# Side-chain replacements in a minibinder against a DUF2604 domain

## The starting interface

The starting design was an 82-residue minibinder directed at a DUF2604 domain-containing protein from the Terrabacteria group. All structures and outcomes here were computed, and none rests on a binding measurement.

Target sequence: MSNQKETITIVVNGRPVEVDANSNAPLKSLIGRALEESGNAGQPKENWELRDAKGDLLDLDRKISDFGFGVGITLFLNLKAGVGGNS

Starting binder: SVYYEPTVTVLGSTSHMEFLAENILLAAGQGLEMVIRDVKILKRVAPEVDIEITKRTKDVVEVRIEKDGNIIDIKIIKREAN

Folding the sequences together gives this model.
């Protein structure tokens, strides 16, 4: 396992940003960076959840390296409140 | 002021399709071009689901999400509050 940084695409409420990840850090370390990069830094990190492309919730306390992400991985950072669809 | 009004029509869905639709709806709050960018990403990361932009004008974007006979149609209209 390498300590090298990786670039991860994070789609924050539908807005894609790229963040550099420290593979030895917990996954939750990406949230603050992604919120800053997407202009959402005013929102508390506790209100957000991180999911993979299948929509499965990711454990924020696990190390990034432990997920085995491939090059070019895209993750999804969304507010926990449900999306209000218009009908 | 400008806002974006989504309308969603569902003929069957999976949880994966609903997740993709929610992501598109979140992008819609930020504008029609953000929806276009987001669909391109979603097509790349979810190739097992058929996602297509079925209409694109200056004021409207329509997206169809389809898999195994299930369909979610999303229509996003740019509107002005007067």
């Amino acid at each position: 396992m390498s300590n090298q940084k990786e670039t991860i695409t994070i789609v924050v409420n539908g807005r894609p940003v790229e963040v550099d990840a420290n593979s030895n850090a917990p996954l939750k370390s990406l949230i603050g960076r992604a919120l800053e990069e997407s202009g959402n830094a005013g929102q508390p990190k506790e209100n957000w959840e991180l999911r993979d492309a299948k929509g499965d919730l990711l454990d924020l306390d696990r190390k990034i390296s432990d997920f085995g992400f491939g090059v070019g991985i895209t993750l999804f950072l969304n507010l926990k409140a449900g999306v209000g669809g218009n009908s | 002021s400008v806002y974006y009004e989504p309308t969603v029509t569902v003929l069957g869905s999976t949880s994966h399709m609903e997740f993709l639709a929610e992501n598109i709806l979140l992008a819609a709050g930020q504008g029609l071009e953000m929806v276009i960018r987001d669909v391109k990403i979603l097509k790349r990361v979810a190739p097992e689901v058929d996602i297509e932009i079925t209409k694109r004008t200056k004021d409207v974007v329509e997206v169809r999400i389809e898999k195994d006979g299930n369909i979610i149609d999303i229509k996003i209209i740019k509107r002005e509050a007067n």

Two binder helices lay against the target's strands and loops. On helix 1, His16 hydrogen-bonded to the backbone of target Ala53, Phe19 rested on target Arg51, Ala53, Gly55 and Phe76, and Gln30 hydrogen-bonded to target Arg15 and the backbone of Asn13. On helix 2, Met34, Ile41, Leu42 and Val45 covered a surface running from target Arg15 and Pro16 to Thr74 and Phe76. Beyond it, binder Glu48 formed a salt bridge with target Lys54.

Each variant was compared with the parent sequence, the best design up to that point. Below, residues belong to the binder unless marked as the target's.

## The helices and their surroundings

The first variant carried serine in place of Thr7, on strand 1, and glutamine in place of Glu22, on helix 1. Neither original residue touched the target steadily. The variant performed on a par with the parent sequence in silico and was not kept. The new side chains also made no steady contact, which probably explains the tie.

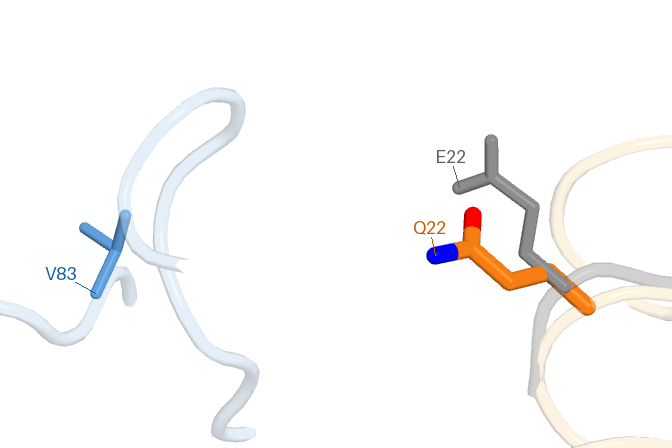
Glutamine in place of Glu22, with target Val83; in close-ups the old side chain is gray, the new one orange and target residues blue. Only one of the repeated predictions is pictured each time, with dashes for its possible hydrogen bonds; the text counts only contacts that most of the models share.

Next came leucine in place of Ala27, which lay on target Gly14, and serine in place of Met34, which lay on target Arg15. This pair underperformed in silico by a wide margin. Leu27 still met the glycine, but Ser34 lost contact and Gln30 lost its bond to the target Asn13 backbone. Crowding at 27 or lost packing at 34 could have been responsible.

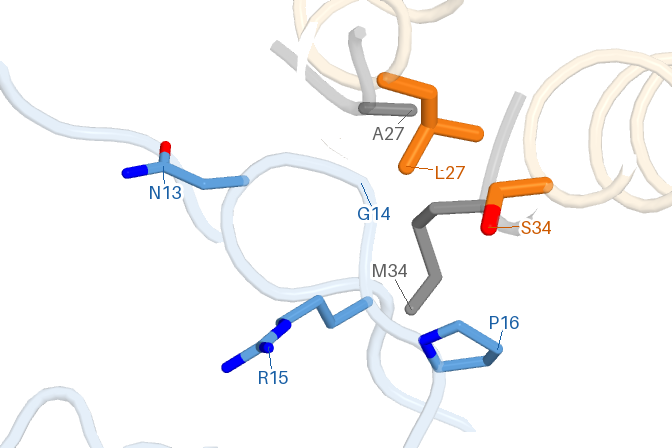
Leucine in place of Ala27 and serine in place of Met34, with target Asn13, Gly14, Arg15 and Pro16.

## Helix 2 and the following loop

Lysine in place of the non-contacting Glu22 was combined with alanine in place of Val45, which touched target Ala53, Thr74 and Phe76. The variant outperformed the starting design in silico and became the parent sequence. Lys22 made no steady contact, Ala45 kept only target Thr74, and Ile41 now reached that threonine too. Alanine suits a helix better than β-branched valine and may have let helix 2 settle, although the replacements were not tested separately.

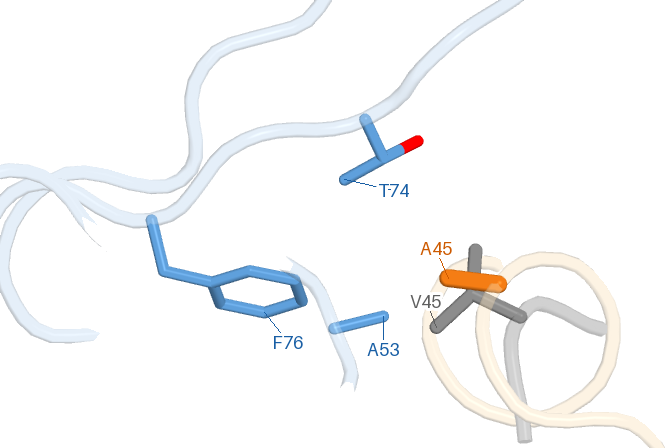
Alanine in place of Val45, with target Ala53, Thr74 and Phe76.

Another variant had tyrosine in place of Arg44, which grazed target Thr9, Gly72 and Thr74, and isoleucine in place of Ala45, which rested on target Thr74. It severely underperformed the parent sequence in silico. No reliable pose emerged, leaving no contacts to interpret, though the return of β-branching at 45 was one possible cause.

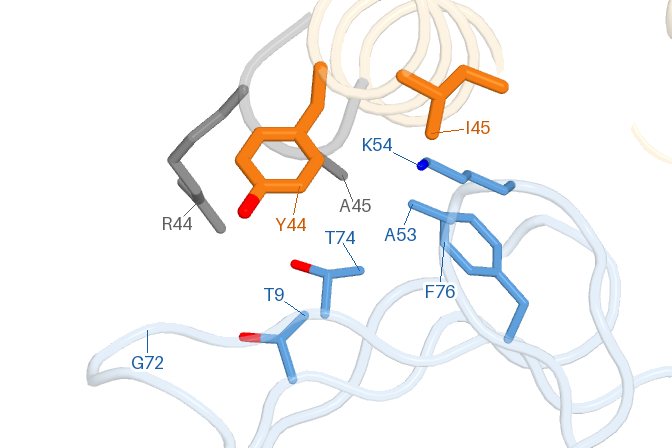
Tyrosine in place of Arg44 and isoleucine in place of Ala45, laid onto the earlier pose, with target Thr9, Ala53, Lys54, Gly72, Thr74 and Phe76.

Arg37 sat near the like charge of target Arg15, while Glu48 now only brushed target Lys54. With lysine in place of Arg37 and glutamine in place of Glu48, performance in silico was essentially level, and the parent sequence stayed. Lys37 lay against target Pro16, and Gln48 remained marginal. Both replacements preserved a long polar side chain, which may explain the tolerance.

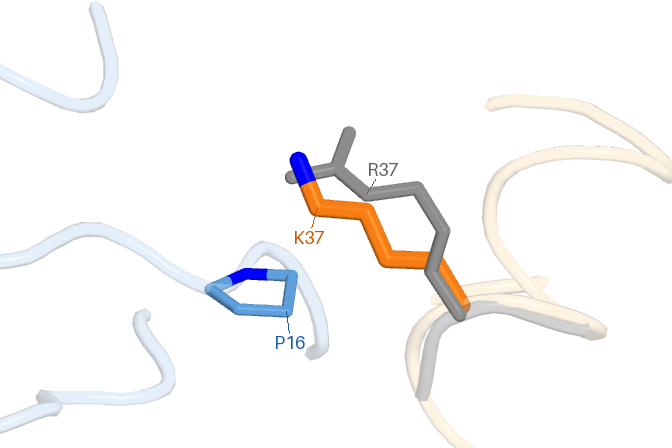
Lysine in place of Arg37, with target Pro16.

At the same sites, valine in place of Arg37 then accompanied glutamine in place of Glu48. The result heavily underperformed in silico, and its placement on the target was uncertain. Only position 37 differed from the preceding variant, implicating valine, perhaps because it is short and poorly suited to a helix.

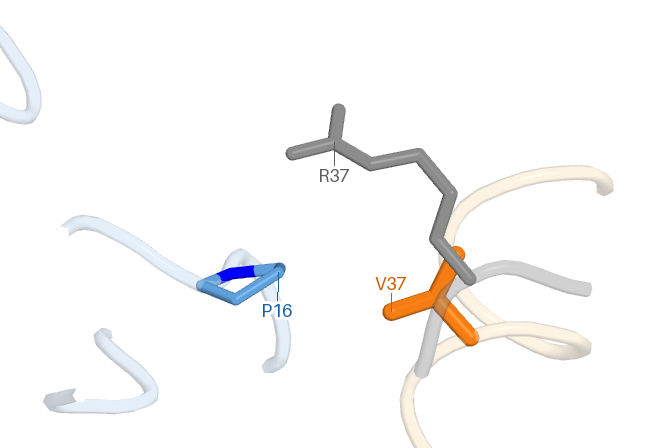
Valine in place of Arg37, with target Pro16.

## The helical face over the target's strands and loops

Isoleucine in place of Phe19, whose ring lay among target Arg51, Ala53, Gly55 and Phe76, was paired with methionine in place of Leu26, which touched target Asn13. In silico, the variant underperformed drastically. It had no dependable pose. Losing the broad aromatic ring was a plausible cause, but Met26 could also have contributed.

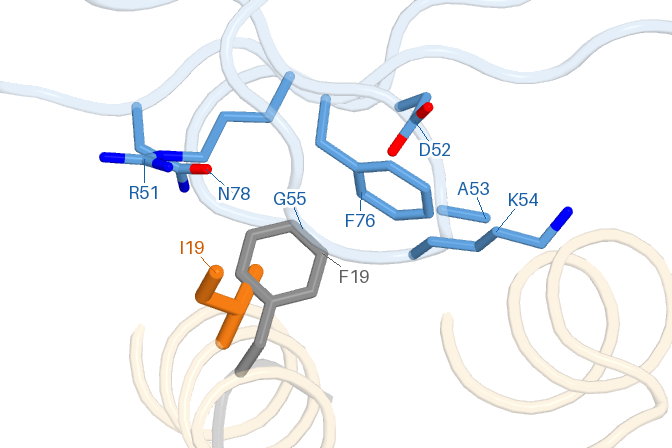
Isoleucine in place of Phe19, with target Arg51, Asp52, Ala53, Lys54, Gly55, Phe76 and Asn78.

Leucine in place of Met34 and isoleucine in place of Ala45 altered the residues lying on target Arg15 and Thr74, respectively. This combination greatly underperformed the parent sequence in silico. The complex could not be modelled with confidence. Both Ile45 variants had now fared alike, casting suspicion on that residue without isolating it.

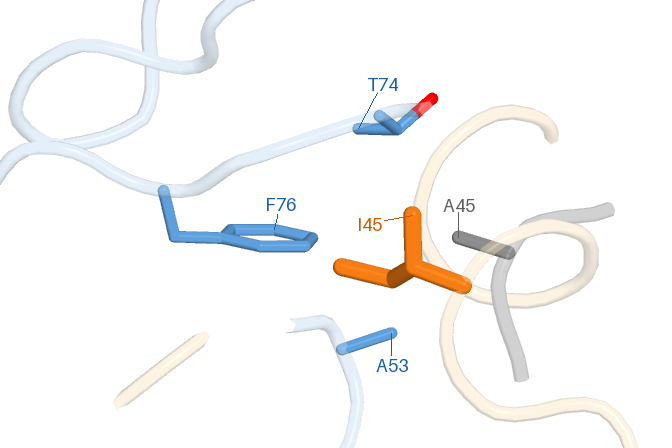
Isoleucine in place of Ala45, laid onto the earlier pose, with target Ala53, Thr74 and Phe76.

The next variant had aspartate in place of His16, which bonded to the target Ala53 backbone and touched target Lys54, and asparagine in place of Leu26, beside target Asn13. It underperformed in silico. Asp16 and Asn26 still touched the lysine and asparagine, but the hydrogen bond was gone. Aspartate normally cannot donate such a bond, and nearness to a positive charge apparently did not offset the pair's costs.

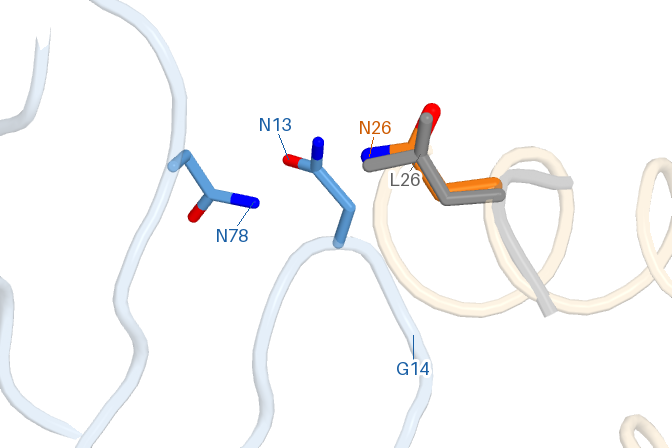
Asparagine in place of Leu26, with target Asn13, Gly14 and Asn78.

Phenylalanine in place of Leu20, which skimmed target Ala53, came with glutamine in place of Leu26, the neighbor of target Asn13. Together they underperformed badly in silico. With no trustworthy pose, added bulk at 20 could not be distinguished from lost hydrophobicity at 26.

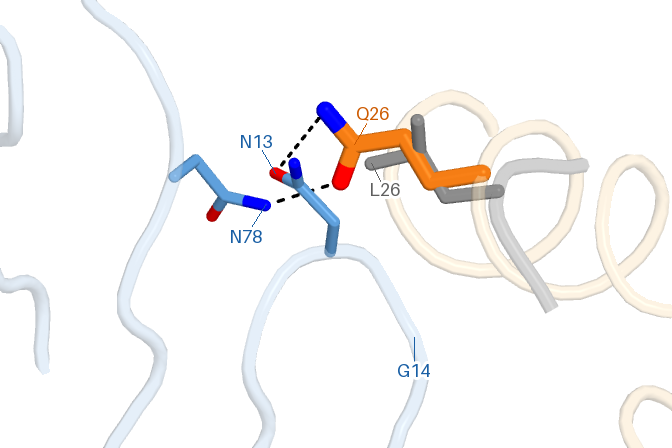
Glutamine in place of Leu26, with target Asn13, Gly14 and Asn78.

Isoleucine in place of Leu26, again at target Asn13, was tested with lysine in place of Arg37, near target Arg15. The variant underperformed steeply in silico. Ile26 retained its contact and Lys37 had no steady one, so the contacts explained little. Because Lys37 had been tolerated earlier, isoleucine was the likelier cause, suggesting that leucine's shape mattered.

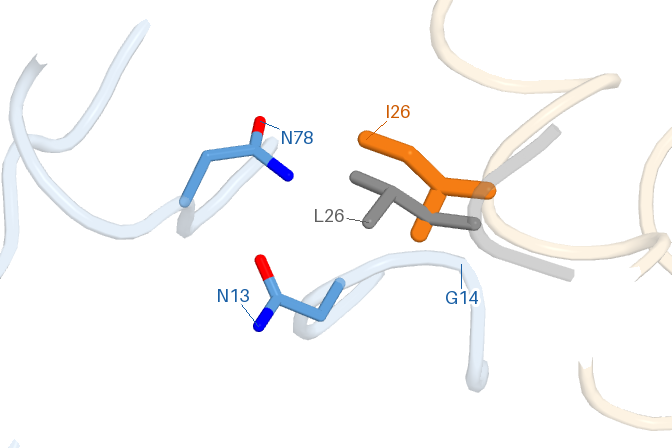
Isoleucine in place of Leu26, with target Asn13, Gly14 and Asn78.

## Around the target's Val11–Pro16 segment and the flanking sites

One variant carried histidine in place of Asp38, which lay on target Gly14, and histidine in place of Arg44, which lightly touched target Thr9, Gly72 and Thr74. It strongly underperformed in silico. His38 added target Val11 and His44 only grazed target Gly72, while Met34 left target Arg15 and Ile41 left target Thr74. A rigid ring at 38 may have shifted the helix.

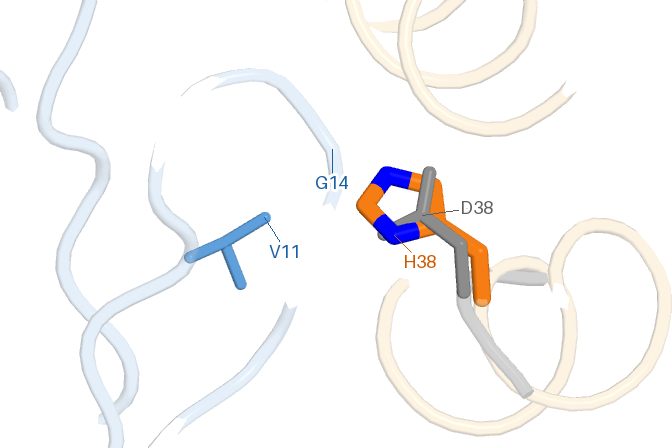
Histidine in place of Asp38, with target Val11 and Gly14.

Glutamine in place of Asn23, which rested on target Phe76, was combined with methionine in place of Asp38, at target Gly14. This variant outperformed the parent sequence in silico and succeeded it. Gln23 kept the phenylalanine contact and hydrogen-bonded to target Asn78, while Met38 spanned target Val11, Gly14 and Pro16. Met34 moved from target Arg15 to Pro16, where Arg37 joined it. Ala27 loosened from target Gly14, and Gln30 lost its backbone bond to target Asn13. Glutamine's longer reach and methionine's flexible, nonpolar chain on a nonpolar patch were both plausible contributors.

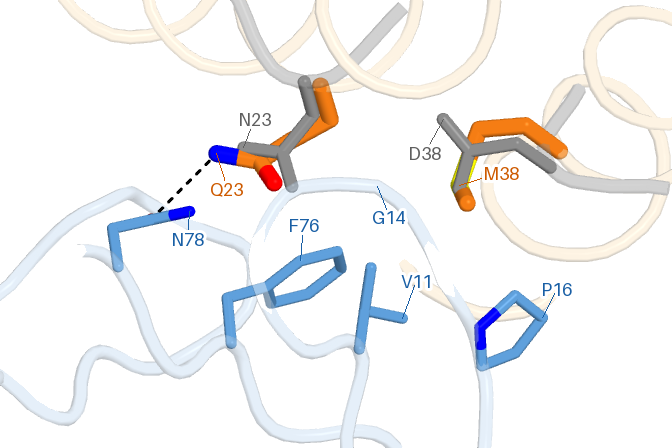
Glutamine in place of Asn23 and methionine in place of Asp38, with target Val11, Gly14, Pro16, Phe76 and Asn78.

On this background, leucine in place of Ala27, barely reaching target Gly14, accompanied tyrosine in place of Arg37, on target Pro16. The pair underperformed sharply in silico. Each new residue packed against the same partner, and Phe19 and Ala45 gained contacts, but Gln30 lost its bond to target Arg15 and Met34 left target Pro16. As in the earlier Leu27 variant, bulk against the glycine may have disturbed the neighboring turn of helix 1.

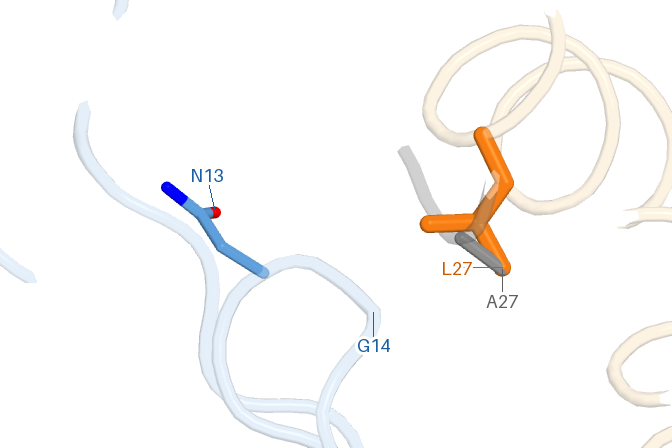
Leucine in place of Ala27, with target Asn13 and Gly14.

Arginine in place of His16, at target Ala53 and Lys54, was joined by tyrosine in place of Met38, over target Val11, Gly14 and Pro16. In silico, this variant underperformed by a large margin. Arg16 touched the lysine without the backbone bond, and Tyr38 traded target Pro16 for Phe76. Gln30 lost its bond to target Arg15, and Arg37 left the proline. Charge repulsion at 16 and another rigid ring at 38 were both possible causes.

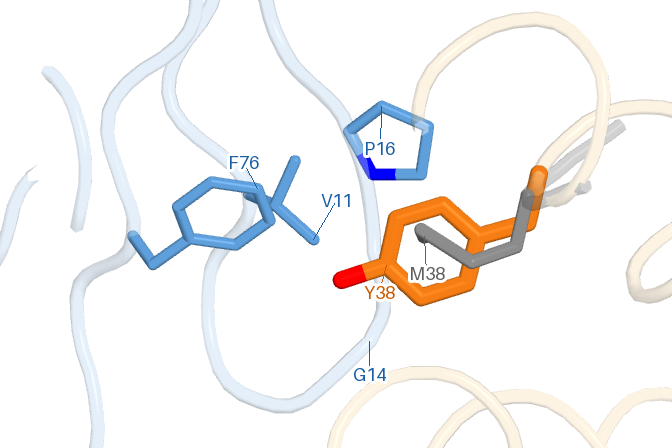
Tyrosine in place of Met38, with target Val11, Gly14, Pro16 and Phe76.

Threonine in place of Phe19, on target Arg51, Ala53, Gly55 and Phe76, was tried with leucine in place of Met34, on target Pro16. The variant profoundly underperformed in silico. Thr19 reached only target Lys54 and Gly55, and Leu34 merely brushed target Gly14, Arg15 and Pro16. Although Gln30 regained its bond to target Asn13, both shorter side chains appeared to leave gaps.

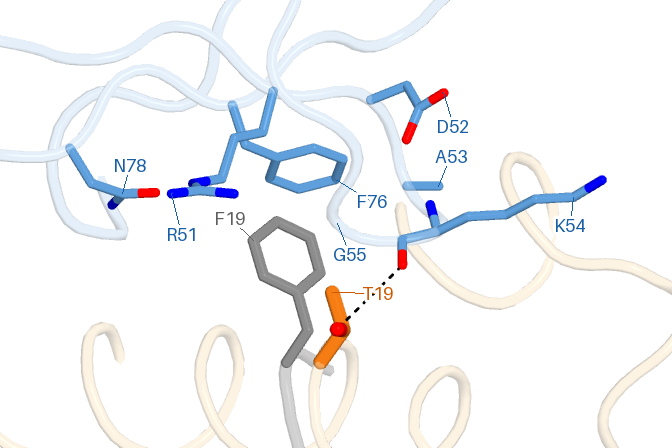
Threonine in place of Phe19, with target Arg51, Asp52, Ala53, Lys54, Gly55, Phe76 and Asn78.

Phenylalanine in place of Arg37, on target Pro16, was paired with tryptophan in place of Ala45, which now grazed target Ala53 and Thr74. The variant roughly matched the parent sequence in silico and was not adopted. Phe37 kept the proline contact, and Trp45 reached target Gly72 and Ile73. Lys22 met target Asn78 and Arg44 bonded to the target Val71 backbone, but Met38 left target Gly14 and Ile41 left target Pro16. Gains and losses may have cancelled, and size alone seemed no obstacle at 45.

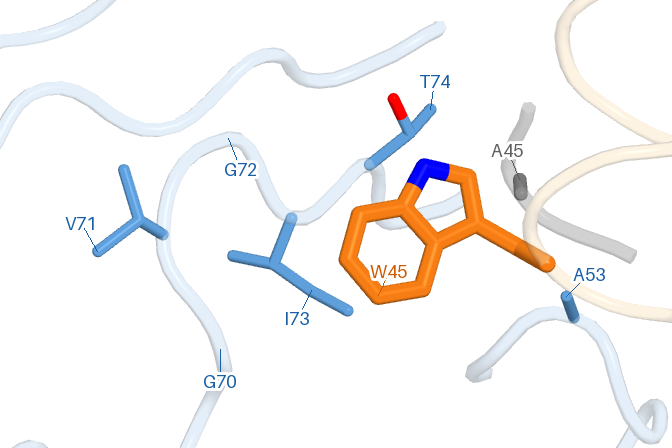
Tryptophan in place of Ala45, with target Ala53, Gly70, Val71, Gly72, Ile73 and Thr74.

## What the target wants from a binder

The best design carried Lys22, Gln23, Met38 and Ala45. It far outperformed the starting design in silico, with a confidently predicted interface.

Final binder: SVYYEPTVTVLGSTSHMEFLAKQILLAAGQGLEMVIRMVKILKRAAPEVDIEITKRTKDVVEVRIEKDGNIIDIKIIKREAN

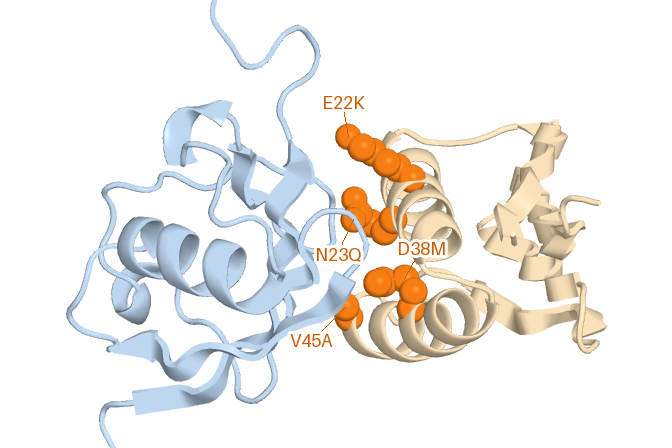
The final complex, with the target pale blue, the binder pale orange and side chains that differ from the start as orange spheres.

On helix 1, the predictions favored a hydrogen-bonding histidine at 16 for the target Ala53 backbone, an aromatic ring at 19 between target Arg51 and Phe76, and a glutamine at 23 long enough to reach target Asn78. They also favored leucine at 26 against target Asn13 and a small residue at 27. Gln30, which bonded to target Arg15, was never varied.

On helix 2, they favored flexible methionines at 34 and 38 over the nonpolar patch around target Pro16. The unvaried Ile41 and Leu42 extended this packing to target Thr74 and Phe76. Position 37 accepted arginine, lysine or phenylalanine, and 45 accepted alanine or, alongside Phe37, tryptophan. Glu48 formed a salt bridge with target Lys54, although glutamine was tolerated there.

The predictions argued against β-branched residues at 26, 37 and 45, smaller side chains at 19 and 34, charged replacements at 16, bulk at 27 and rings at 38. Because replacements came in pairs, most of these preferences remain inferences.